The surface covered by the binder lay mainly along one helix of a CBS-domain protein from Paracoccaceae, where aliphatic side chains were interspersed with charged ones, and extended onto neighbouring loops and strands. The binder was a miniprotein of 80 residues. All structures and changes in binding described here came from computational modelling of the interface, and none was measured.

Target sequence, possibly one domain of a longer protein: MRVEDIIAAKPHQEIYSVKKSSSIDAAVSELSNRKVGALIVSDDGKTLDGILSERDIIREMGKRGTACLGDNVGDLMTGTVSCCAKSDTADKVLETMTEGRFRHMPILDGGKIIGLISIGDVVKARLDDMARENSAMVDMIRGL

Starting binder sequence: SLEKYIKFIVEAFEKVPPGGDIDNDEFLELVEKVLLSGKFSKEDLEELINELEKYADNEEIKELVERAIEIIEKIIEELQ

Computed backbone of the complex, before any changes:
Amino acid sequence: MRVEDIIAAKPHQEIYSVKKSSSIDAAVSELSNRKVGALIVSDDGKTLDGILSERDIIREMGKRGTACLGDNVGDLMTGTVSCCAKSDTADKVLETMTEGRFRHMPILDGGKIIGLISIGDVVKARLDDMARENSAMVDMIRGL
Amino acid sequence: SLEKYIKFIVEAFEKVPPGGDIDNDEFLELVEKVLLSGKFSKEDLEELINELEKYADNEEIKELVERAIEIIEKIIEELQ
Repeated sequence: MRVEDIIAAKPHQEIYSVKKSSSIDAAVSELSNRKVGALIVSDDGKTLDGILSERDIIREMGKRGTACLGDNVGDLMTGTVSCCAKSDTADKVLETMTEGRFRHMPILDGGKIIGLISIGDVVKARLDDMARENSAMVDMIRGL
Repeated sequence: SLEKYIKFIVEAFEKVPPGGDIDNDEFLELVEKVLLSGKFSKEDLEELINELEKYADNEEIKELVERAIEIIEKIIEELQ
């Protein structure tokens, strides 16, 4: 199973992003409205500037309270981001997320942002695949 | 092998719920679907419960783990 298969199975493939100059308050609203754990940070909508996660914002709020809501996304974002390609395997992506202790990876194709994959997306796809493998084997034995 | 499936399922409880991006009810439904595949023995399911119980003190996932154990126990009853 590859990243491209996981993305193709999602009902919506919109890229949710914010600019570096956006406020953390605006980013919180976007995360909440889209029900996602992270946003791509991109000023031009094409190239990756960084990633901003709910967990990063919550951690900063634990330090500074609500004062951080007025900060710029560029000040709190992660600028050095592990990315994947459409051709990467789900197992490789999951291993990378586990070893790096992060839950989201931007998907790049020729340096262009084409999506964002979460650890939840990968695990869901693997569980679905496990369930289908077992059912398909039983049906193949019985059904012909 | 089934040991590989059990290991993956246990690790998924650690990795998924703290970040969002998958609903807890949806996650448990998928786990149940895998377990109902008919390839898991009572002994396999009891092993899965034992592994999940190691996370009973993890407050972030405690409720999810408890719900999962209830589902597995119900499946074991139905196997008789």

The binder presented its first two helices and the loop between them. Each design was made from the best so far, called the reference, and compared with it. Mutations always refer to the binder.

The first design combined Phe8 to Met with Lys33 to Thr. Phe8, in the first helix, lay against target Leu94, Val123, Arg126, Leu127 and Met130, while Lys33, in the second, rested on target Ala131. The mutant was predicted to bind far less avidly than the reference. No reliable complex emerged. A flexible methionine may have been a poor substitute for a broad ring, although the threonine could also have contributed.

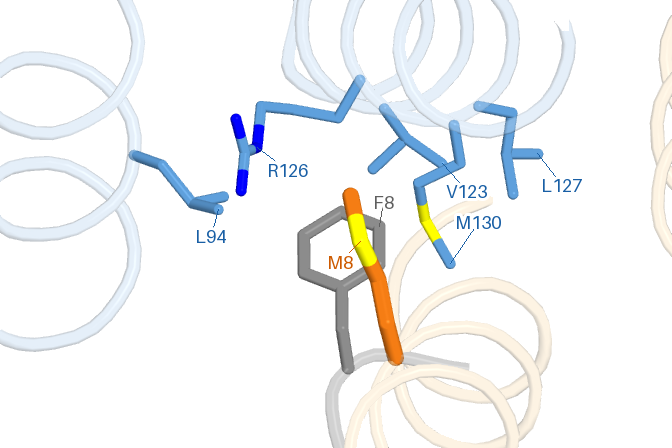
Phe8 to Met beside target Leu94, Val123, Arg126, Leu127 and Met130, with the old side chain gray, the new one orange and target residues blue. Here and below, any dashes link polar atoms that lie close in one sampled model; the discussion ignores those that don't recur across predictions.

Ile9 to Thr, Gly19 to Ser and Glu60 to Asp came next. Ile9 grazed target Leu127, the loop residue Gly19 brushed target Glu54 and Arg103, and Glu60 formed a salt bridge with target Arg55. The mutations left the modelled hold on the target much looser. The binder could not be placed with confidence, so a less flexible loop, a shorter acid and a more polar helix all remained possible causes.

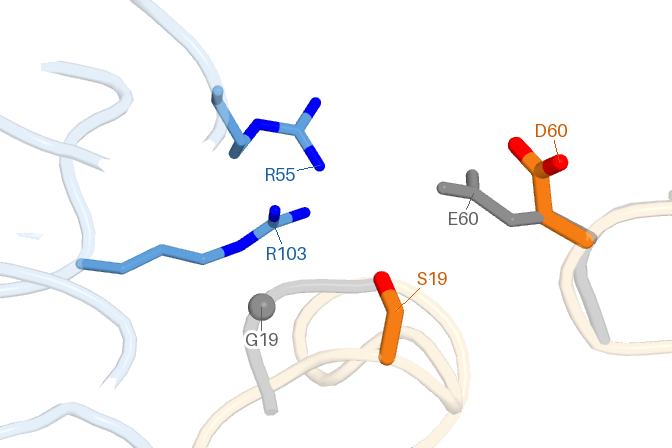
Gly19 to Ser and Glu60 to Asp near target Arg55 and Arg103, with the variant laid onto the earlier design's pose.

Another design carried Glu26 to Arg, Val31 to Phe and Lys39 to Glu. In the second helix, Glu26 paired with target Lys124 and Val31 just reached target Leu127, while Lys39, in the following loop, had no lasting partner. Under this variant, the computed interaction was strongly disfavoured, and the pose was again uncertain. Arginine would have faced a like charge in Lys124, but crowding by the new ring was also plausible.

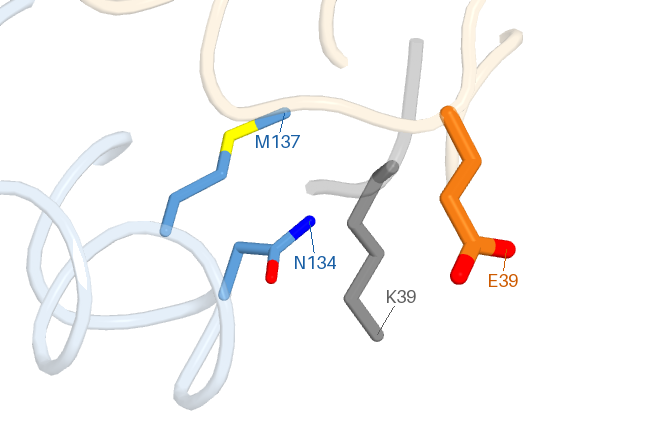
Lys39 to Glu near target Asn134 and Met137.

Lys15 to Ile was paired with Pro18 to Gln. Lys15, in the first helix, hydrogen-bonded to target Thr98 and lay against it and Ile119. Both Lys15 and the loop residue Pro18 made backbone hydrogen bonds with target Arg103. The prediction was for a better binder, which became the reference. Both backbone bonds survived, and Ile15 settled against target Ile119 and Val123, although Phe8 left target Leu94. Added nonpolar packing or a more adaptable loop could have explained the gain.

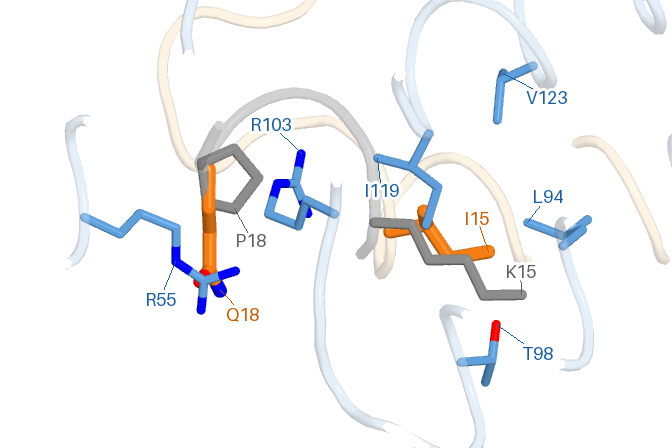
Lys15 to Ile and Pro18 to Gln among target Arg55, Leu94, Thr98, Arg103, Ile119 and Val123.

Phe8 to Ala was then tried with Gln18 to Val. The ring covered target Val123, Arg126, Leu127 and Met130, and Gln18 kept its backbone bond with target Arg103. Predicted binding deteriorated sharply against the reference. Ala8 only grazed Arg126, and Val18 leaned on Arg103 without the hydrogen bond. Uncovering the hydrophobic patch probably cost much, though the two effects were not separated.

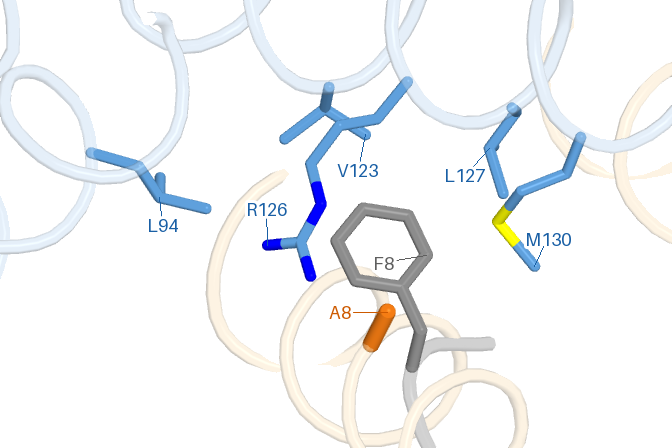
Phe8 to Ala facing target Leu94, Val123, Arg126, Leu127 and Met130.

Ile22 to Leu was made alone, at a loop position resting on target Gly120 and Lys124. In the modelled complex it was an affinity-enhancing change, and it was carried forward. Leu22 stayed on Gly120 and reached target Val123, which binder Phe27 now also touched. Moving the branch one carbon away from the backbone apparently let the side chain fit over the small glycine and join the hydrophobic cluster.

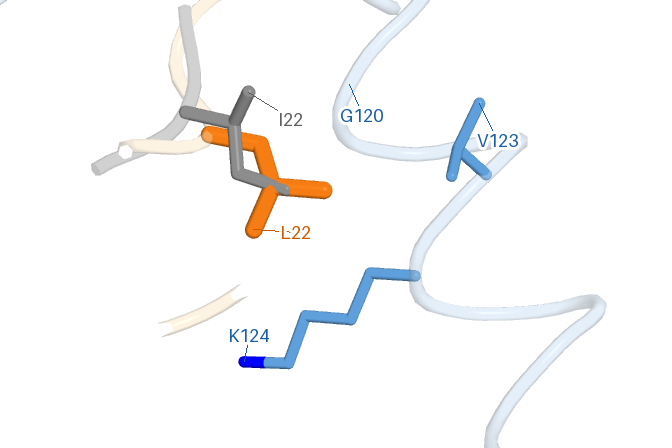
Ile22 to Leu against target Gly120, Val123 and Lys124.

Phe8 to Tyr added a hydroxyl to the ring, which in this reference contacted target Leu94, Val123, Arg126, Leu127 and Met130. The mutant was expected to bind much less avidly. Tyr8 hydrogen-bonded to target Asp91 but kept only Arg126 of its former partners, and binder Lys4 came close to that arginine's like charge. Satisfying the hydroxyl seemed to draw the ring off its nonpolar seat, a loss the new bond did not repay.

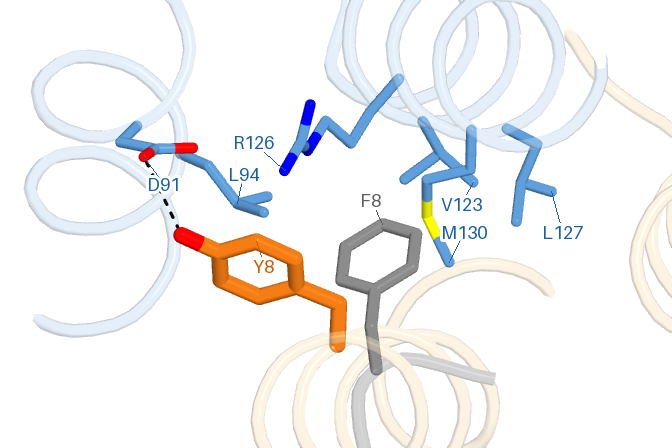
Phe8 to Tyr with target Asp91, Leu94, Val123, Arg126, Leu127 and Met130.

Phe8 to Ile, Leu22 to Phe and Val34 to Ser were introduced together. Phe8 occupied the same patch, Leu22 lay on target Gly120 and Val123, and Val34, in the second helix, met target Leu127, Met130 and Ala131. The predicted grip became far looser, and the binder shifted. Ile8 retained only Arg126 and Leu127, Phe22 only Gly120, and Ser34 only Leu127, to whose backbone it hydrogen-bonded. The salt bridge from binder Glu26 to target Lys124 also broke. Reshaping several nonpolar contacts at once probably spoiled the fit.

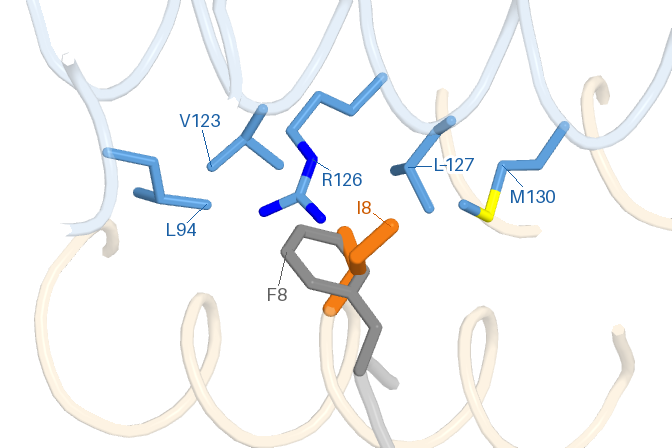
Phe8 to Ile beside target Leu94, Val123, Arg126, Leu127 and Met130.

Asp21 to Glu lengthened a loop acid that hydrogen-bonded to target His104 and the backbone of target Gly37, and touched target Ser118. Under this variant, the computed interaction was essentially unaffected, and the reference stood. Glu21 kept both bonds, added one to Ser118 and reached target Val36, while binder Gln18 lost its backbone bond with target Arg103. Gains and losses may have cancelled.

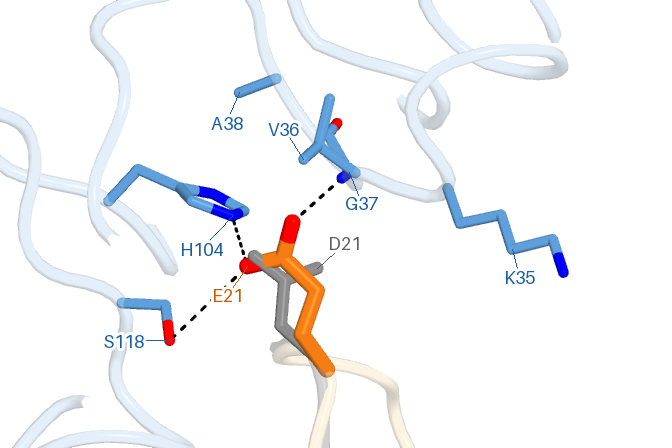
Asp21 to Glu among target Lys35, Val36, Gly37, Ala38, His104 and Ser118.

The next design contained Gly19 to Asp, Leu22 to Gly and Ser37 to Asp. Gly19 skimmed target Arg103 and Ile119, Leu22 covered target Gly120 and Val123, and Ser37, in the second helix, touched target Ala131. The model indicated a much worse binder and offered no dependable pose. Removing the leucine would have stripped packing from the loop, though either new charge might also have interfered.

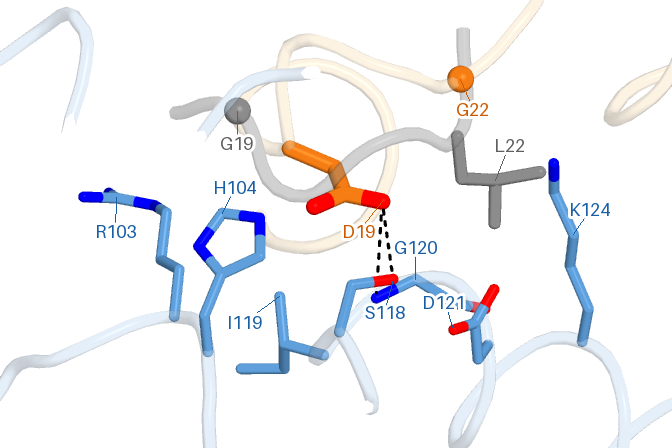
Gly19 to Asp and Leu22 to Gly near target Arg103, His104, Ser118, Ile119, Gly120, Asp121 and Lys124.

Phe27 to Leu accompanied Val34 to Ile in the second helix. Phe27 bore on target Val123 and Leu127, and Val34 on target Leu127, Met130 and Ala131. Computed binding fell steeply. Ile34 preserved the valine's partners, but Leu27 made no persistent contact, and hydrogen bonds from binder Tyr5 to target Glu133 and binder Gln18 to target Arg103 disappeared. Leucine's shorter reach was the likelier cause, although it was not tested alone.

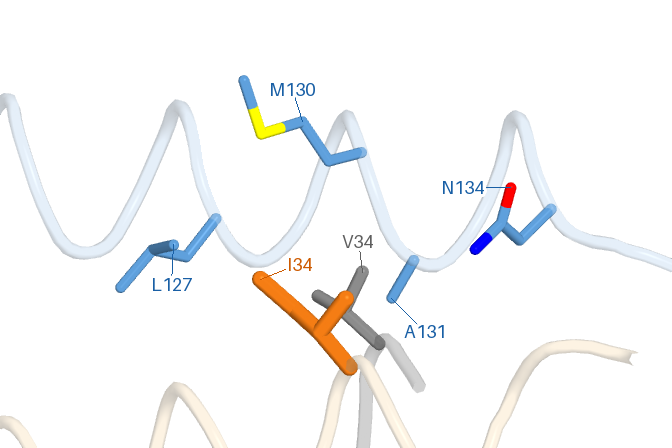
Val34 to Ile against target Leu127, Met130, Ala131 and Asn134.

Ile15 to Lys restored the original residue where isoleucine touched target Ile119 and Val123. The change was predicted to be roughly affinity-neutral and was not retained. Lys15 lay along target Leu94, Thr98 and Ile119, its methylene chain presumably supplying comparable packing. This hinted that the earlier gain had owed more to Gln18, though position 22 had changed in the meantime.

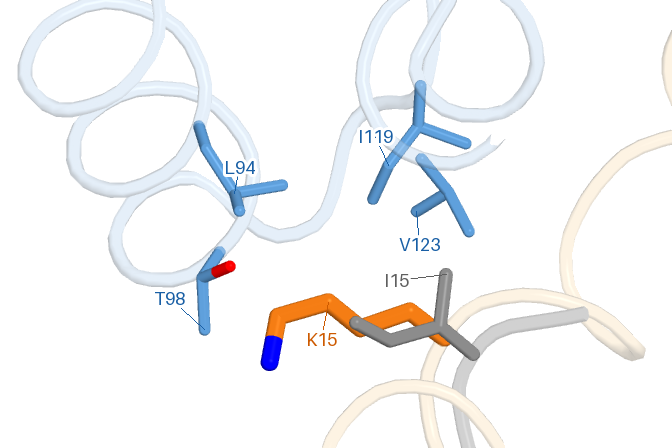
Ile15 to Lys beside target Leu94, Thr98, Ile119 and Val123.

Gln18 to Pro and Leu22 to Ile were combined with Val31 to Ile. Gln18 packed against and hydrogen-bonded to target Arg103, Leu22 met target Gly120 and Val123, and Val31 grazed target Leu127. The mutant was predicted to bind less avidly than the reference. Ile31 gained a firmer contact with Leu127, but Pro18 merely brushed target Arg55, and Ile22 exchanged Val123 for Lys124. Binder Asp21 abandoned target Gly37, His104 and Ser118 for a salt bridge with Arg103, suggesting that the two reversions had unsettled the loop.

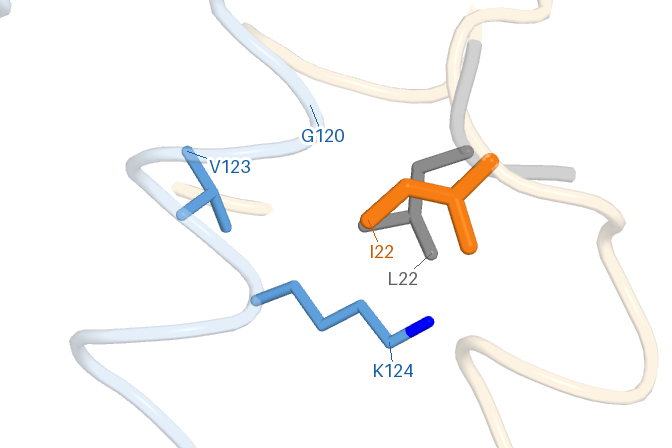
Leu22 to Ile against target Gly120, Val123 and Lys124.

Tyr5 to Ser, Ile15 to Val and Val34 to Phe followed. Tyr5, in the first helix, lay on target Met130 and hydrogen-bonded to target Glu133. Ile15 touched target Ile119 and Val123, and Val34 met target Leu127, Met130 and Ala131. The mutations loosened the modelled hold. Ser5 scarcely reached Met130, Val15 lost Val123 and Phe34 lost Leu127. Packing thinned at every mutated site, and the loss may have been shared.

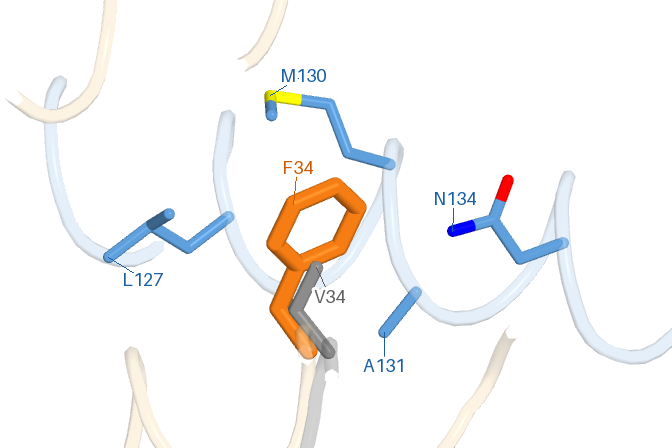
Val34 to Phe near target Leu127, Met130, Ala131 and Asn134.

Tyr5 to Phe and Leu22 to Phe altered, respectively, the contacts with target Met130 and Glu133 and those with target Gly120 and Val123. Under this variant, the predicted interaction was heavily disfavoured, and no trustworthy arrangement was found. Phe5 could not have bonded to Glu133, and a ring at position 22 may have been too bulky, as the earlier design containing it also suggested.

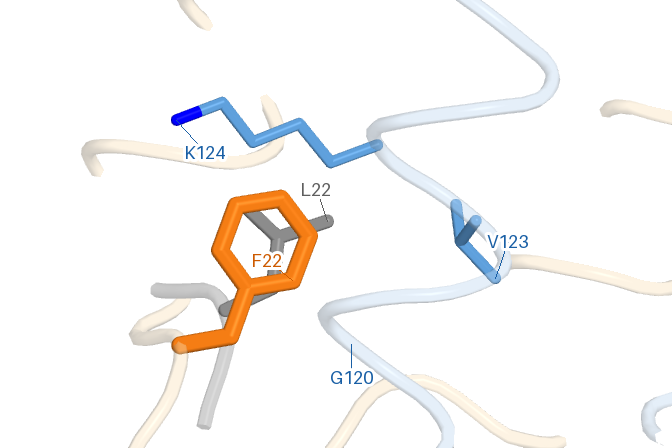
Leu22 to Phe beside target Gly120, Val123 and Lys124.

Tyr5 to Gln, Asp21 to Glu and Ser37 to Ala were made together. Tyr5 engaged target Met130 and Glu133, Asp21 engaged target Gly37, His104 and Ser118, and Ser37 touched target Ala131. The design was computed to be a better binder and became the reference. Gln5 kept Met130 and hydrogen-bonded to target Asn134, which also contacted Ala37 and made a backbone hydrogen bond with binder Val34. Glu21 touched target Val36 and bonded to Ser118, while binder Lys33 lost a salt bridge with target Asp128. Since Glu21 alone had been neutral, the contacts gathering around Asn134 were the likelier source of the gain.

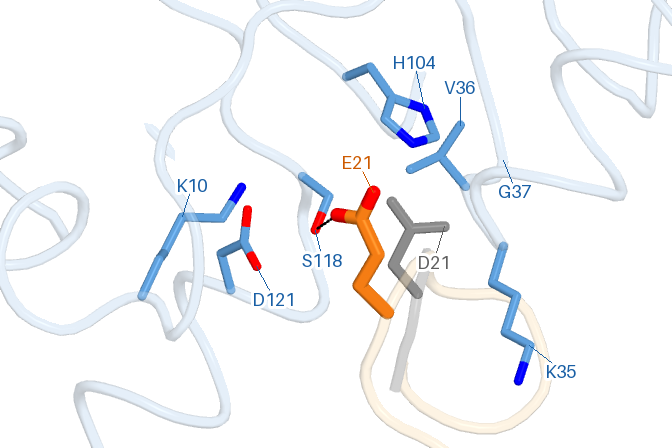
Asp21 to Glu among target Lys10, Lys35, Val36, Gly37, His104, Ser118 and Asp121.

Gly20 to Pro came with Leu30 to Ala and Lys33 to Arg. The loop residue Gly20 had no steady partner, while in the second helix Leu30 lay on target Lys124 and Leu127, and Lys33 on target Ala131. Predicted binding improved over the reference, and all three mutations were kept. Pro20 nestled against target Lys35, Val36 and Gly37, and Ala30 retained the leucine's partners. Arg33 formed a salt bridge with target Asp128, although it approached the like charge of Lys124, which lost its pairing with binder Glu26. A stiffer, better-packed loop and the new bridge may have outweighed these costs.

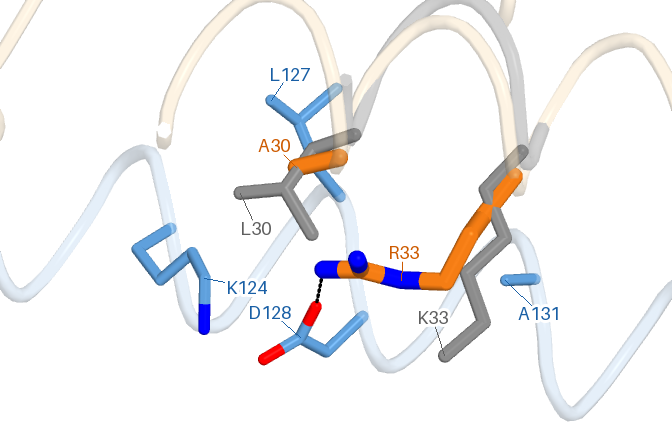
Leu30 to Ala and Lys33 to Arg near target Lys124, Leu127, Asp128 and Ala131.

This design was the best overall, with a confidently modelled interface and far stronger predicted binding than the starting binder. It carried the mutations to Gln5, Ile15, Gln18, Pro20, Glu21, Leu22, Ala30, Arg33 and Ala37.

Final binder sequence: SLEKQIKFIVEAFEIVPQGPELDNDEFLEAVERVLLAGKFSKEDLEELINELEKYADNEEIKELVERAIEIIEKIIEELQ

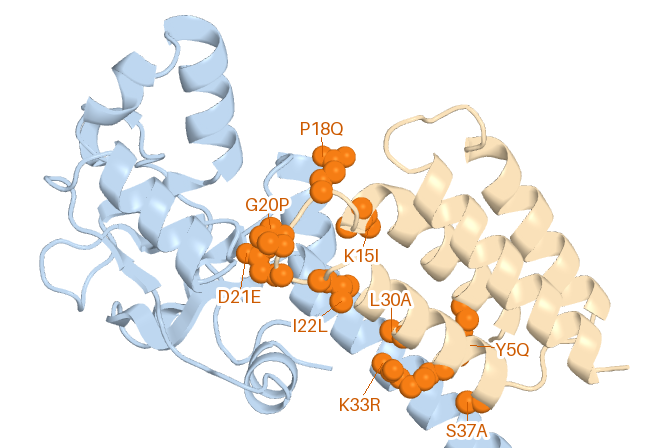
The whole final complex, with the target pale blue, the binder pale orange and the side chains that differ from the start as orange spheres.

The predictions favoured, above all, close nonpolar cover of target Val123, Leu127 and Met130. The best-supported choices were phenylalanine at binder position 8, where every design with a replacement fared far worse, and leucine at 22, over target Gly120. Phe27 and Val34 completed the cluster, although their replacements were tested only alongside other mutations. Position 15 accepted isoleucine or lysine against target Ile119.

Around this core, the predictions favoured an acid of either length at binder position 21, facing target Gly37, His104 and Ser118. On the evidence of combined mutations, they also favoured glutamine at 18 near target Arg55 and Arg103, proline at 20 against the target's Lys35 to Gly37 loop, glutamine at 5 and alanine at 37 beside target Asn134, and alanine at 30 with arginine at 33 near target Asp128. The clearest thing to avoid was a hydroxyl on the ring at position 8, even though it made a hydrogen bond. Smaller side chains at 8 or 27, phenylalanine or glycine at 22, and substitutions for Gly19 appeared only in designs predicted to bind much more weakly.